Target, an EF-hand domain and EF-hand domain pair-containing protein from Strongyloidoidea (possibly a single domain of it): MSSKDELRKLYDTNDSDKNGSLNLNEATKAITNVKENLKNPDNFENDFKKLAPNGEISFEDFCKLFKGF

Starting binder, a 121-residue nanobody (VHH): QVQLVESGGGLVQAGGSLRLSCAASGFTISNKMGYWYRQAPGKEREWVAAIYPDGSNPRYADSVKGRFTISRDNAKNTVYLQMNSLKPEDTAVYYCNVLEVIGGRIVYEYWGQGTQVTVSA

A model of the two together, with the target as the first chain:
Amino acid sequence: MSSKDELRKLYDTNDSDKNGSLNLNEATKAITNVKENLKNPDNFENDFKKLAPNGEISFEDFCKLFKGF
Amino acid sequence: QVQLVESGGGLVQAGGSLRLSCAASGFTISNKMGYWYRQAPGKEREWVAAIYPDGSNPRYADSVKGRFTISRDNAKNTVYLQMNSLKPEDTAVYYCNVLEVIGGRIVYEYWGQGTQVTVSA
């Protein structure tokens, strides 16, 4: 459903602290219009925490939240 | 007419440098994210670099970090990619891409037709 190019653009534009990764609040904002493409929409926060135990998710791990990655 | 056009590609020896330009006409890029992508023969298109509308927050794929520099000149409606220390694996068609994200949606997205970069051993 979502392409890697689309995810890159959603990820980049929501990095409000410009540190090259997203915290939970930024990631939640980034997925607003693509929740249907998540592997587990109802479990997003838990899945985020598993991939980002320090609270900051890399782009590569962000993609793993989505179907087809 | 509306278009986004890359230039500056060509044939260069390994270790050399090239500067790509991406000029927009018919629309303004000053409020748009700037991106460079590339596609080598037989491979999927891959992200290379990104830059914010105001020229801040440049970002790079690991494979080009330290060698490539993205920049922009909004007065000239142009995005640039300075490519140094070129390697044969940098051989690809390079595509410029600009867009906005409004309300979590990608809008006003444009792609160039690409410029060939060939790096010989």

The site centered on a highly charged helical stretch of the target bearing Asp5, Glu6, Arg8, Lys9, Asp12 and Thr13, with Asp15, Lys18 and Asn33 in nearby loops. The nanobody met it with all three CDRs and part of its framework. Residues are numbered sequentially along each chain, without an antibody numbering scheme. All structures and binding outcomes here are predictions from modeled interfaces, and none was measured.

## Variant 1: G103S

Set against the starting design, the first baseline, G103S was indistinguishable in predicted binding. Gly103 in CDR3 hydrogen-bonded to the target's Asn33 through its backbone, which serine did equally well without adding a contact. The baseline kept glycine.

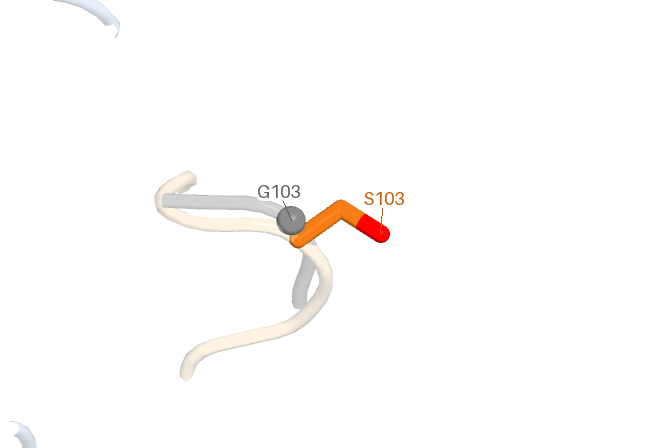
G103S, with the old side chain gray and the new one orange; target residues, blue in these close-ups, are too distant to appear. These views use one predicted model apiece and draw its polar contacts as dashes; the text follows the consensus of the predictions, so the two can differ.

## Variant 2: I106Y

With I106Y, the complex was predicted to form much less readily. Ile106 in CDR3 had rested against the target's Glu6 and Lys9, whereas the tyrosine variant could not be placed reliably. A long aromatic ring may not fit where the compact, branched side chain sat.

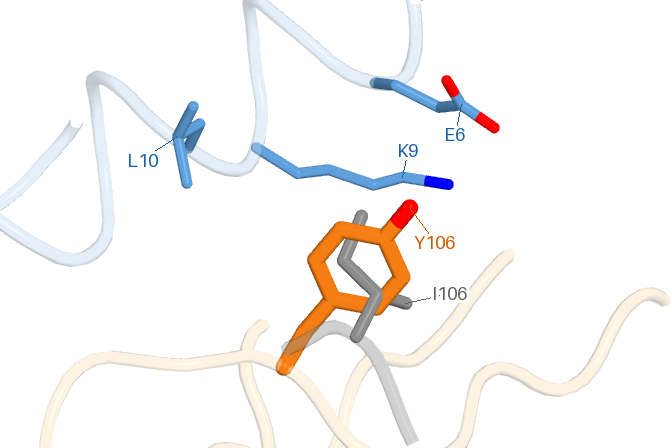
I106Y beside target residues Glu6, Lys9 and Leu10.

## Variant 3: V101H

V101H was predicted to reduce affinity sharply. Val101, also in CDR3, had made a small nonpolar contact with the target's Thr13. Histidine left the binding arrangement uncertain, perhaps because its ring was too large and polar for that spot.

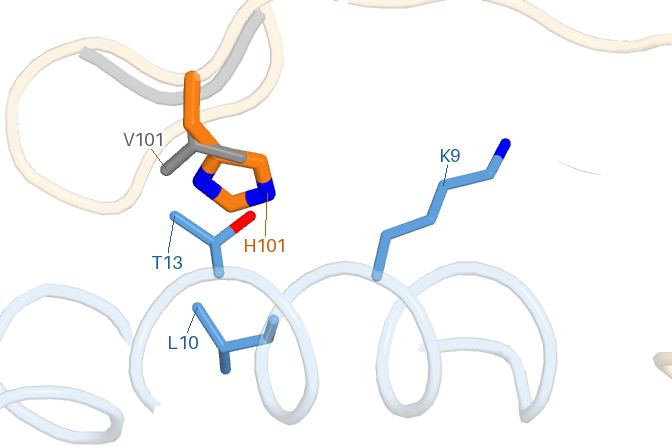
V101H near target residues Lys9, Leu10 and Thr13.

## Variant 4: N97W

The computed consequence of N97W was greatly weakened binding. Asn97, at the base of CDR3, had hydrogen-bonded to the target's Lys9. No dependable complex emerged with tryptophan, which is much bulkier and lacks the amide oxygen that can accept a bond from lysine.

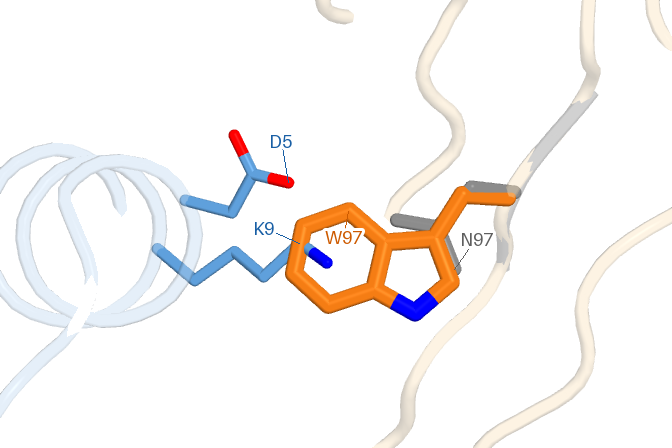
N97W laid onto the earlier design's pose, with target residues Asp5 and Lys9.

## Variant 5: Y35W

Predicted binding of the Y35W variant was far inferior to the baseline's. Tyr35 in CDR1 had lain against the target's Arg8, Lys9 and Asp12 and hydrogen-bonded to Asp12. With tryptophan the binder adopted a different pose, in which this residue met the target's Phe48, Lys49, Pro53 and Gly55. The larger ring apparently did not suit the original site.

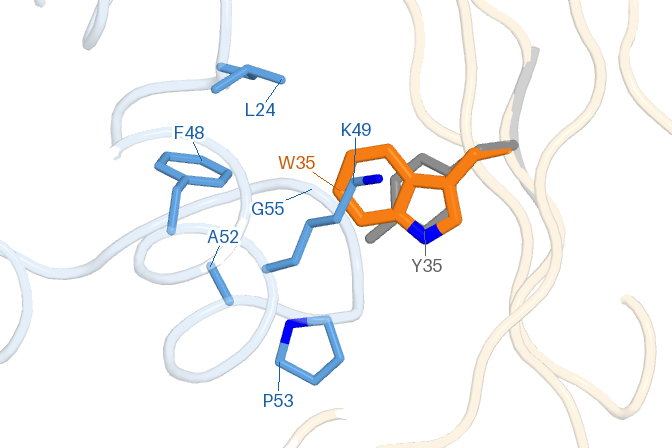
Y35W with the old binder laid onto the new pose, among target residues including Phe48, Lys49, Pro53 and Gly55.

## Variant 6: G104E

G104E was expected to make the complex form more readily. Gly104 in CDR3 had offered only a backbone hydrogen bond to the target's Asn33. Glutamate retained it and reached further across the target, hydrogen-bonding to Asn14, lying against Lys29 and Thr32, and forming a salt bridge with Lys29. Engaging this unused surface probably explained the gain, and G104E entered the baseline.

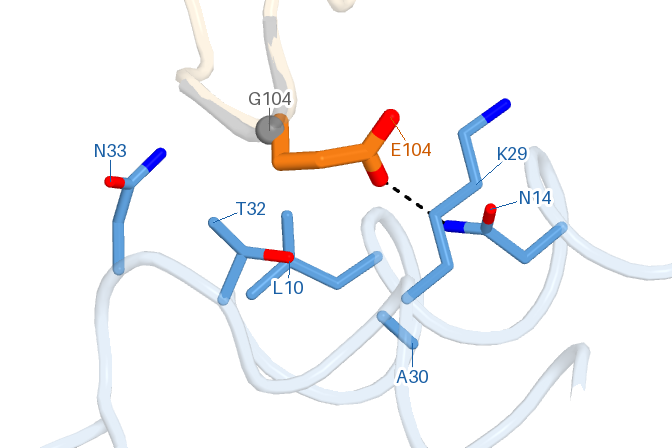
G104E with target residues including Asn14, Lys29, Thr32 and Asn33.

## Variant 7: R59H

Relative to the new baseline, R59H lowered predicted affinity. Arg59 in CDR2 had formed a salt bridge with the target's Asp15 and a hydrogen bond to its Lys18 backbone. Histidine, shorter and mostly neutral, managed only a hydrogen bond to the target's Asp12. The binder's Glu104 also lost its salt bridge, but the missing positive charge beside the aspartates was a plausible cause.

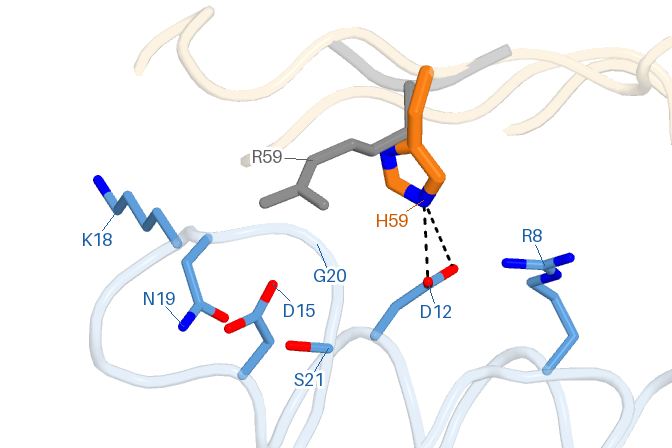
R59H with target residues including Asp12, Asp15 and Lys18.

## Variant 8: R59K

R59K left modeled binding essentially preserved. Lysine gave up the bond to the target's Lys18 backbone but formed salt bridges with both Asp12 and Asp15. Taken with histidine, this suggested that a long, positive side chain mattered more than arginine's particular shape. Arg59 stayed in the baseline.

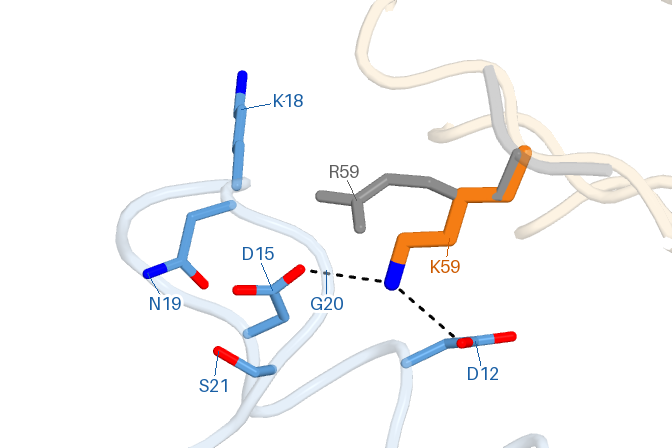
R59K with target residues including Asp12, Asp15 and Lys18.

## Variant 9: N57G

The N57G variant proved superior to the baseline in predicted binding. Asn57 in CDR2 had leaned on the target's Lys18, which glycine only grazed. Meanwhile the binder's Arg59 exchanged its bond to the Lys18 backbone for a salt bridge with the target's Asp12. Glycine may have let the loop settle in a way that favored this pairing. N57G was carried forward alongside G104E.

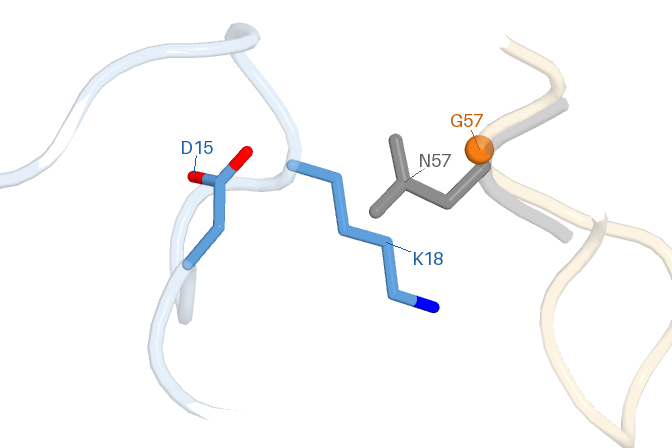
N57G near target residues Asp15 and Lys18.

## Variant 10: Y52F

With Y52F, the modeled complex formed more readily. Tyr52 in CDR2 had hydrogen-bonded to the target backbone at Asp12 and Asp15 while resting on Lys18. Phenylalanine kept only the Lys18 contact, so the contacts alone did not explain the improvement. Possibly the hydroxyl's bonds had not repaid the cost of removing it from water. Y52F joined the baseline.

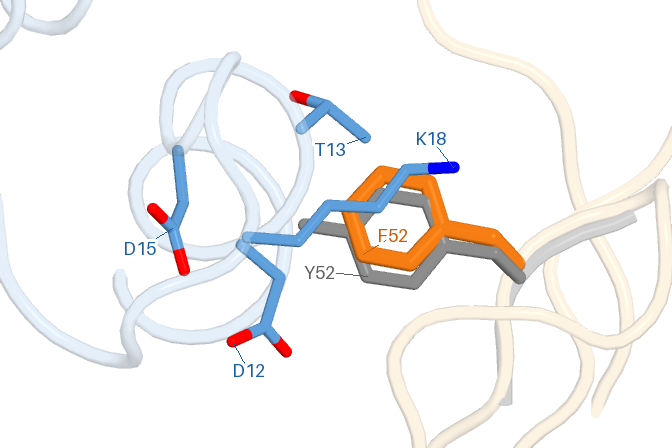
Y52F with target residues Asp12, Thr13, Asp15 and Lys18.

## Variant 11: A50S

A50S was predicted to reduce affinity. Ala50 in CDR2 had made only marginal contact with the target's Asp12, and serine added a hydrogen bond to it. That aspartate already paired with the binder's Tyr35 and Arg59, so another polar group may have cost more to bury than it returned.

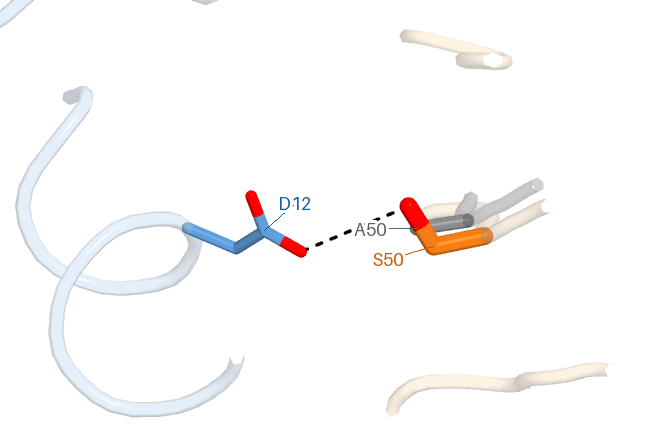
A50S beside the target's Asp12.

## Variant 12: Y35M

Y35M resulted in much weaker predicted binding. The model found no trustworthy arrangement to replace Tyr35's contacts with the target's Arg8, Lys9 and Asp12. Methionine is flexible and supplies neither a flat ring nor a hydroxyl, either of which could have mattered.

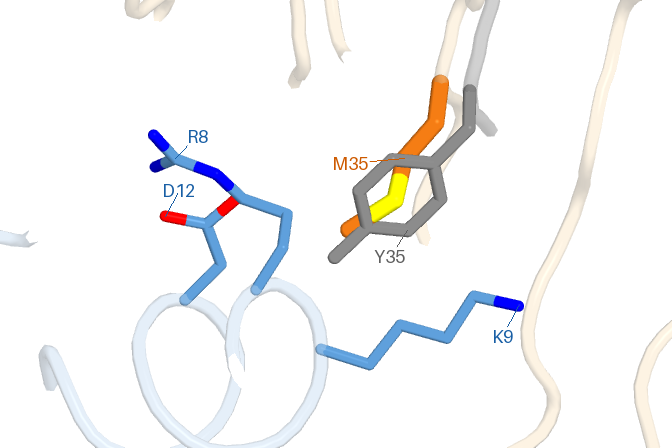
Y35M with target residues Arg8, Lys9 and Asp12.

## Variant 13: F52M

Against the baseline, the F52M variant's computed binding was inferior. Methionine still lay on the target's Lys18, and the binder's Arg59 gained packing against the target's Asp12, but the binder's Asp54 lost a salt bridge with Lys18. A rigid ring may have supported the lysine better than a flexible chain could.

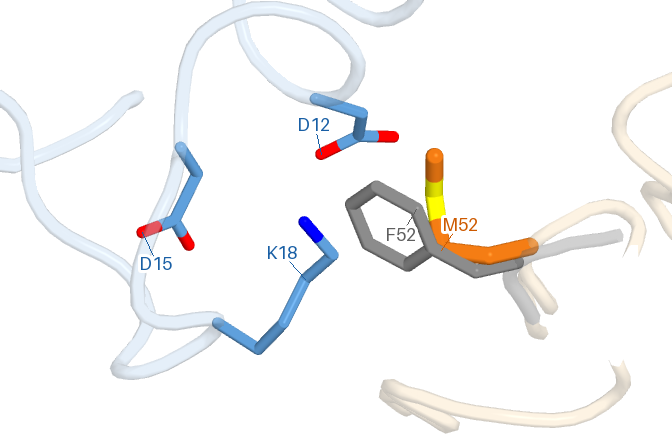
F52M with target residues Asp12, Asp15 and Lys18.

## Variant 14: F52V

F52V was expected to make the complex form less readily. Valine also kept contact with the target's Lys18, and the binder's Met33 newly met the target's Asp12. No lost contact accounted for the decline, although both aliphatic replacements falling short suggested a preference for phenylalanine's broad, flat surface.

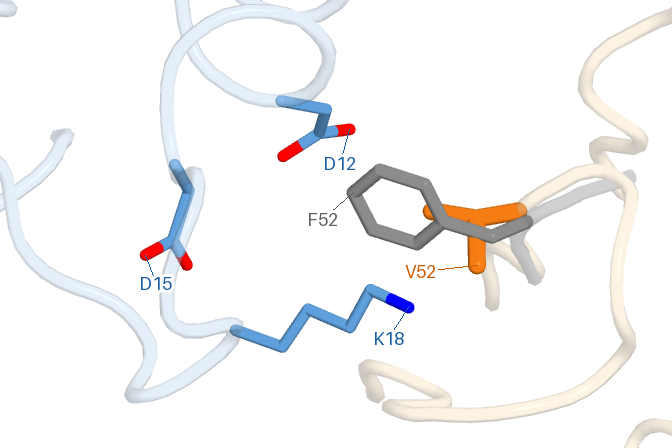
F52V with target residues Asp12, Asp15 and Lys18.

## Variant 15: Y35T

Y35T cut predicted affinity severely, and the binder's placement became uncertain. Threonine has a hydroxyl but is probably too short to deliver it to the target's Asp12 as tyrosine did, or to cover Arg8 and Lys9.

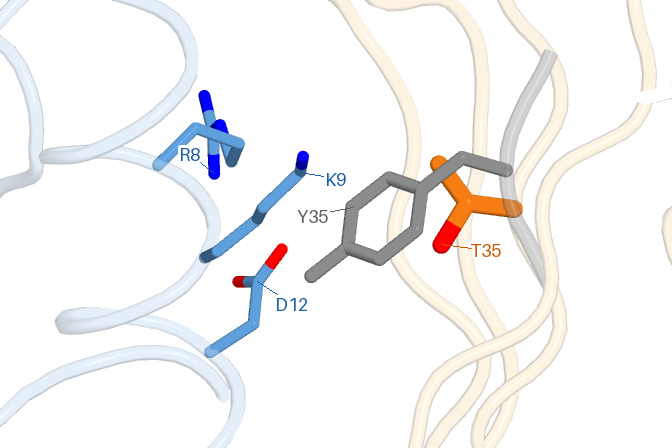
Y35T with target residues Arg8, Lys9 and Asp12.

## Variant 16: E104D

The modeled consequence of E104D was greatly weakened binding. Aspartate kept the backbone bond to the target's Asn33 but lost all of glutamate's contacts with Asn14, Lys29 and Thr32. Elsewhere in CDR3, Gly103 lost its bond to the target's Asn33 and Ile106 left the target's Glu6. The same charge on a chain one carbon shorter apparently fell short of its partners and unsettled the loop.

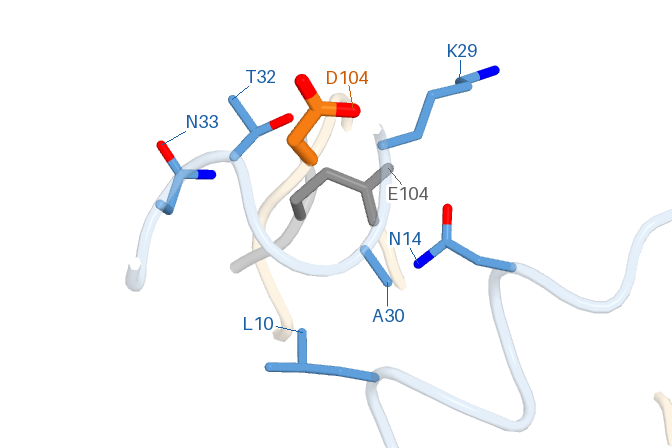
E104D with target residues including Asn14, Lys29, Thr32 and Asn33.

## Variant 17: E104Q

The E104Q variant roughly matched the baseline in predicted binding. Glutamine gave up the salt bridge with the target's Lys29 but kept the hydrogen bonds to Asn14 and Asn33 and the packing on Lys29 and Thr32. Together with aspartate, this implied that reach and hydrogen bonding counted for more than charge. Glu104 was retained.

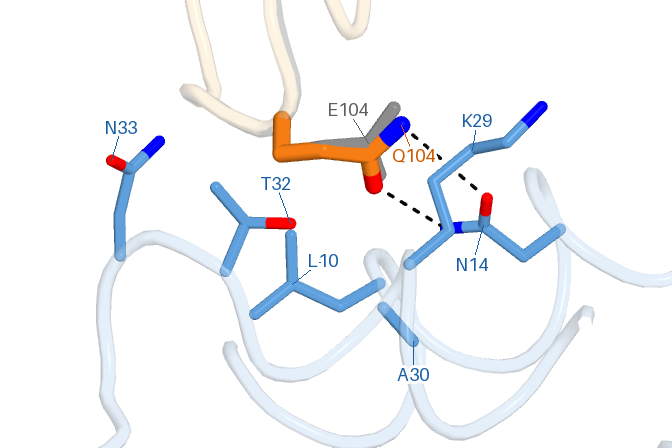
E104Q with target residues including Asn14, Lys29, Thr32 and Asn33.

## Variant 18: Y35F

With Y35F, the complex was predicted to form far less readily. The ring still lay on the target's Lys9 and Asp12 but lost Arg8 and the hydrogen bond to Asp12. The binder's Met33 and Arg59 gained packing on that aspartate, while CDR3 loosened: Gly103, Glu104 and Ile106 lost contacts with the target's Asn33, Asn14 and Glu6, respectively. Unlike the hydroxyl at position 52, this one seemed to anchor the wider interface.

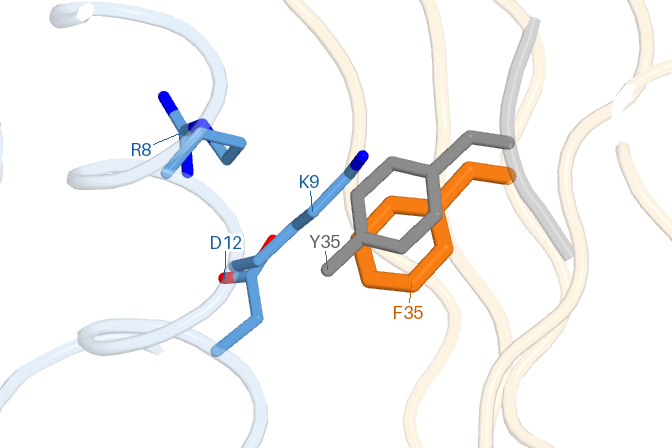
Y35F with target residues Arg8, Lys9 and Asp12.

## Variant 19: N97Q

N97Q was predicted to reduce affinity greatly. Glutamine still hydrogen-bonded to the target's Lys9, but the binder's Met33, Tyr37 and Gly103 lost their contacts with the target's Thr13, Lys9 and Asn33, respectively. Keeping the bond with a longer side chain may have displaced the surrounding interface. As with tryptophan, there seemed to be little room to spare.

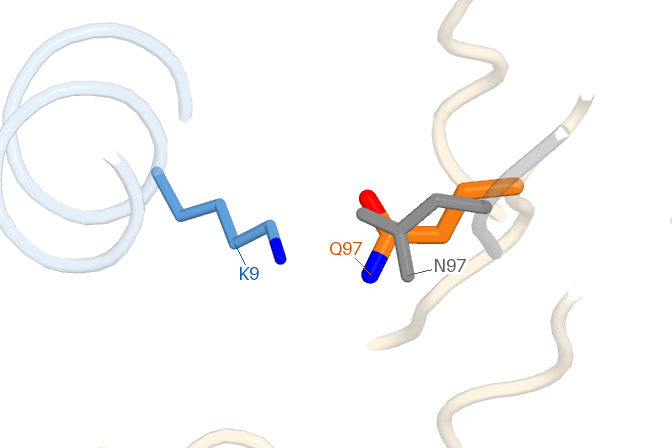
N97Q beside the target's Lys9.

## What the target wants from a binder

The best design combined Y52F/N57G/G104E. It had a confidently modeled interface and far better predicted binding than the start.

Final sequence: QVQLVESGGGLVQAGGSLRLSCAASGFTISNKMGYWYRQAPGKEREWVAAIFPDGSGPRYADSVKGRFTISRDNAKNTVYLQMNSLKPEDTAVYYCNVLEVIGERIVYEYWGQGTQVTVSA

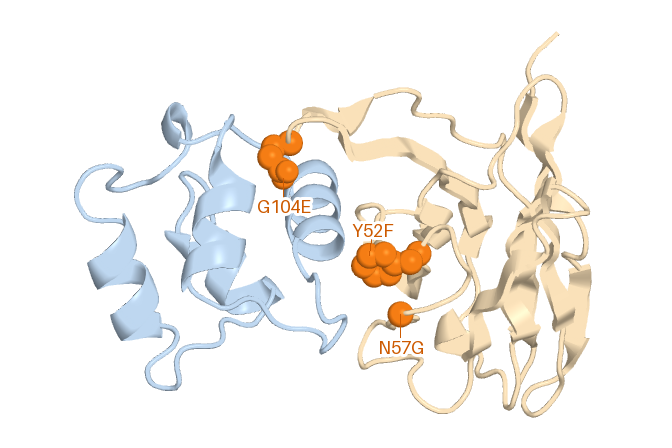
The final complex, with the target pale blue, the binder pale orange and the side chains that differ from the start as orange spheres.

At the center of the site, the predictions favored a close fit around the target's Arg8, Lys9, Asp12 and Thr13. Binder position 35 needed tyrosine, seemingly for both ring and hydroxyl, and position 97 did best with the short amide of asparagine. Compact aliphatic residues suited positions 101 and 106. The binder's framework residues Tyr37, Arg45 and Trp47, along with Met33, Leu99 and Glu109, also contacted this helix, but were never varied.

Toward the edges, the predictions favored glutamate or glutamine at binder position 104, long enough to reach the target's Asn14, Lys29 and Thr32, with glycine or serine at 103. In CDR2 they favored arginine or lysine at 59 facing the target's Asp12 and Asp15, phenylalanine at 52 against its Lys18, glycine at 57 and alanine at 50.

The predictions argued against replacing the binder's Tyr35, adding bulk at 97, 101 or 106, shortening Glu104 to aspartate, and putting histidine at 59 or an aliphatic residue at 52. They also gave no support to adding hydrogen bonds for their own sake: a hydroxyl was favored at 35, but at 50 and 52 the design fared better without one.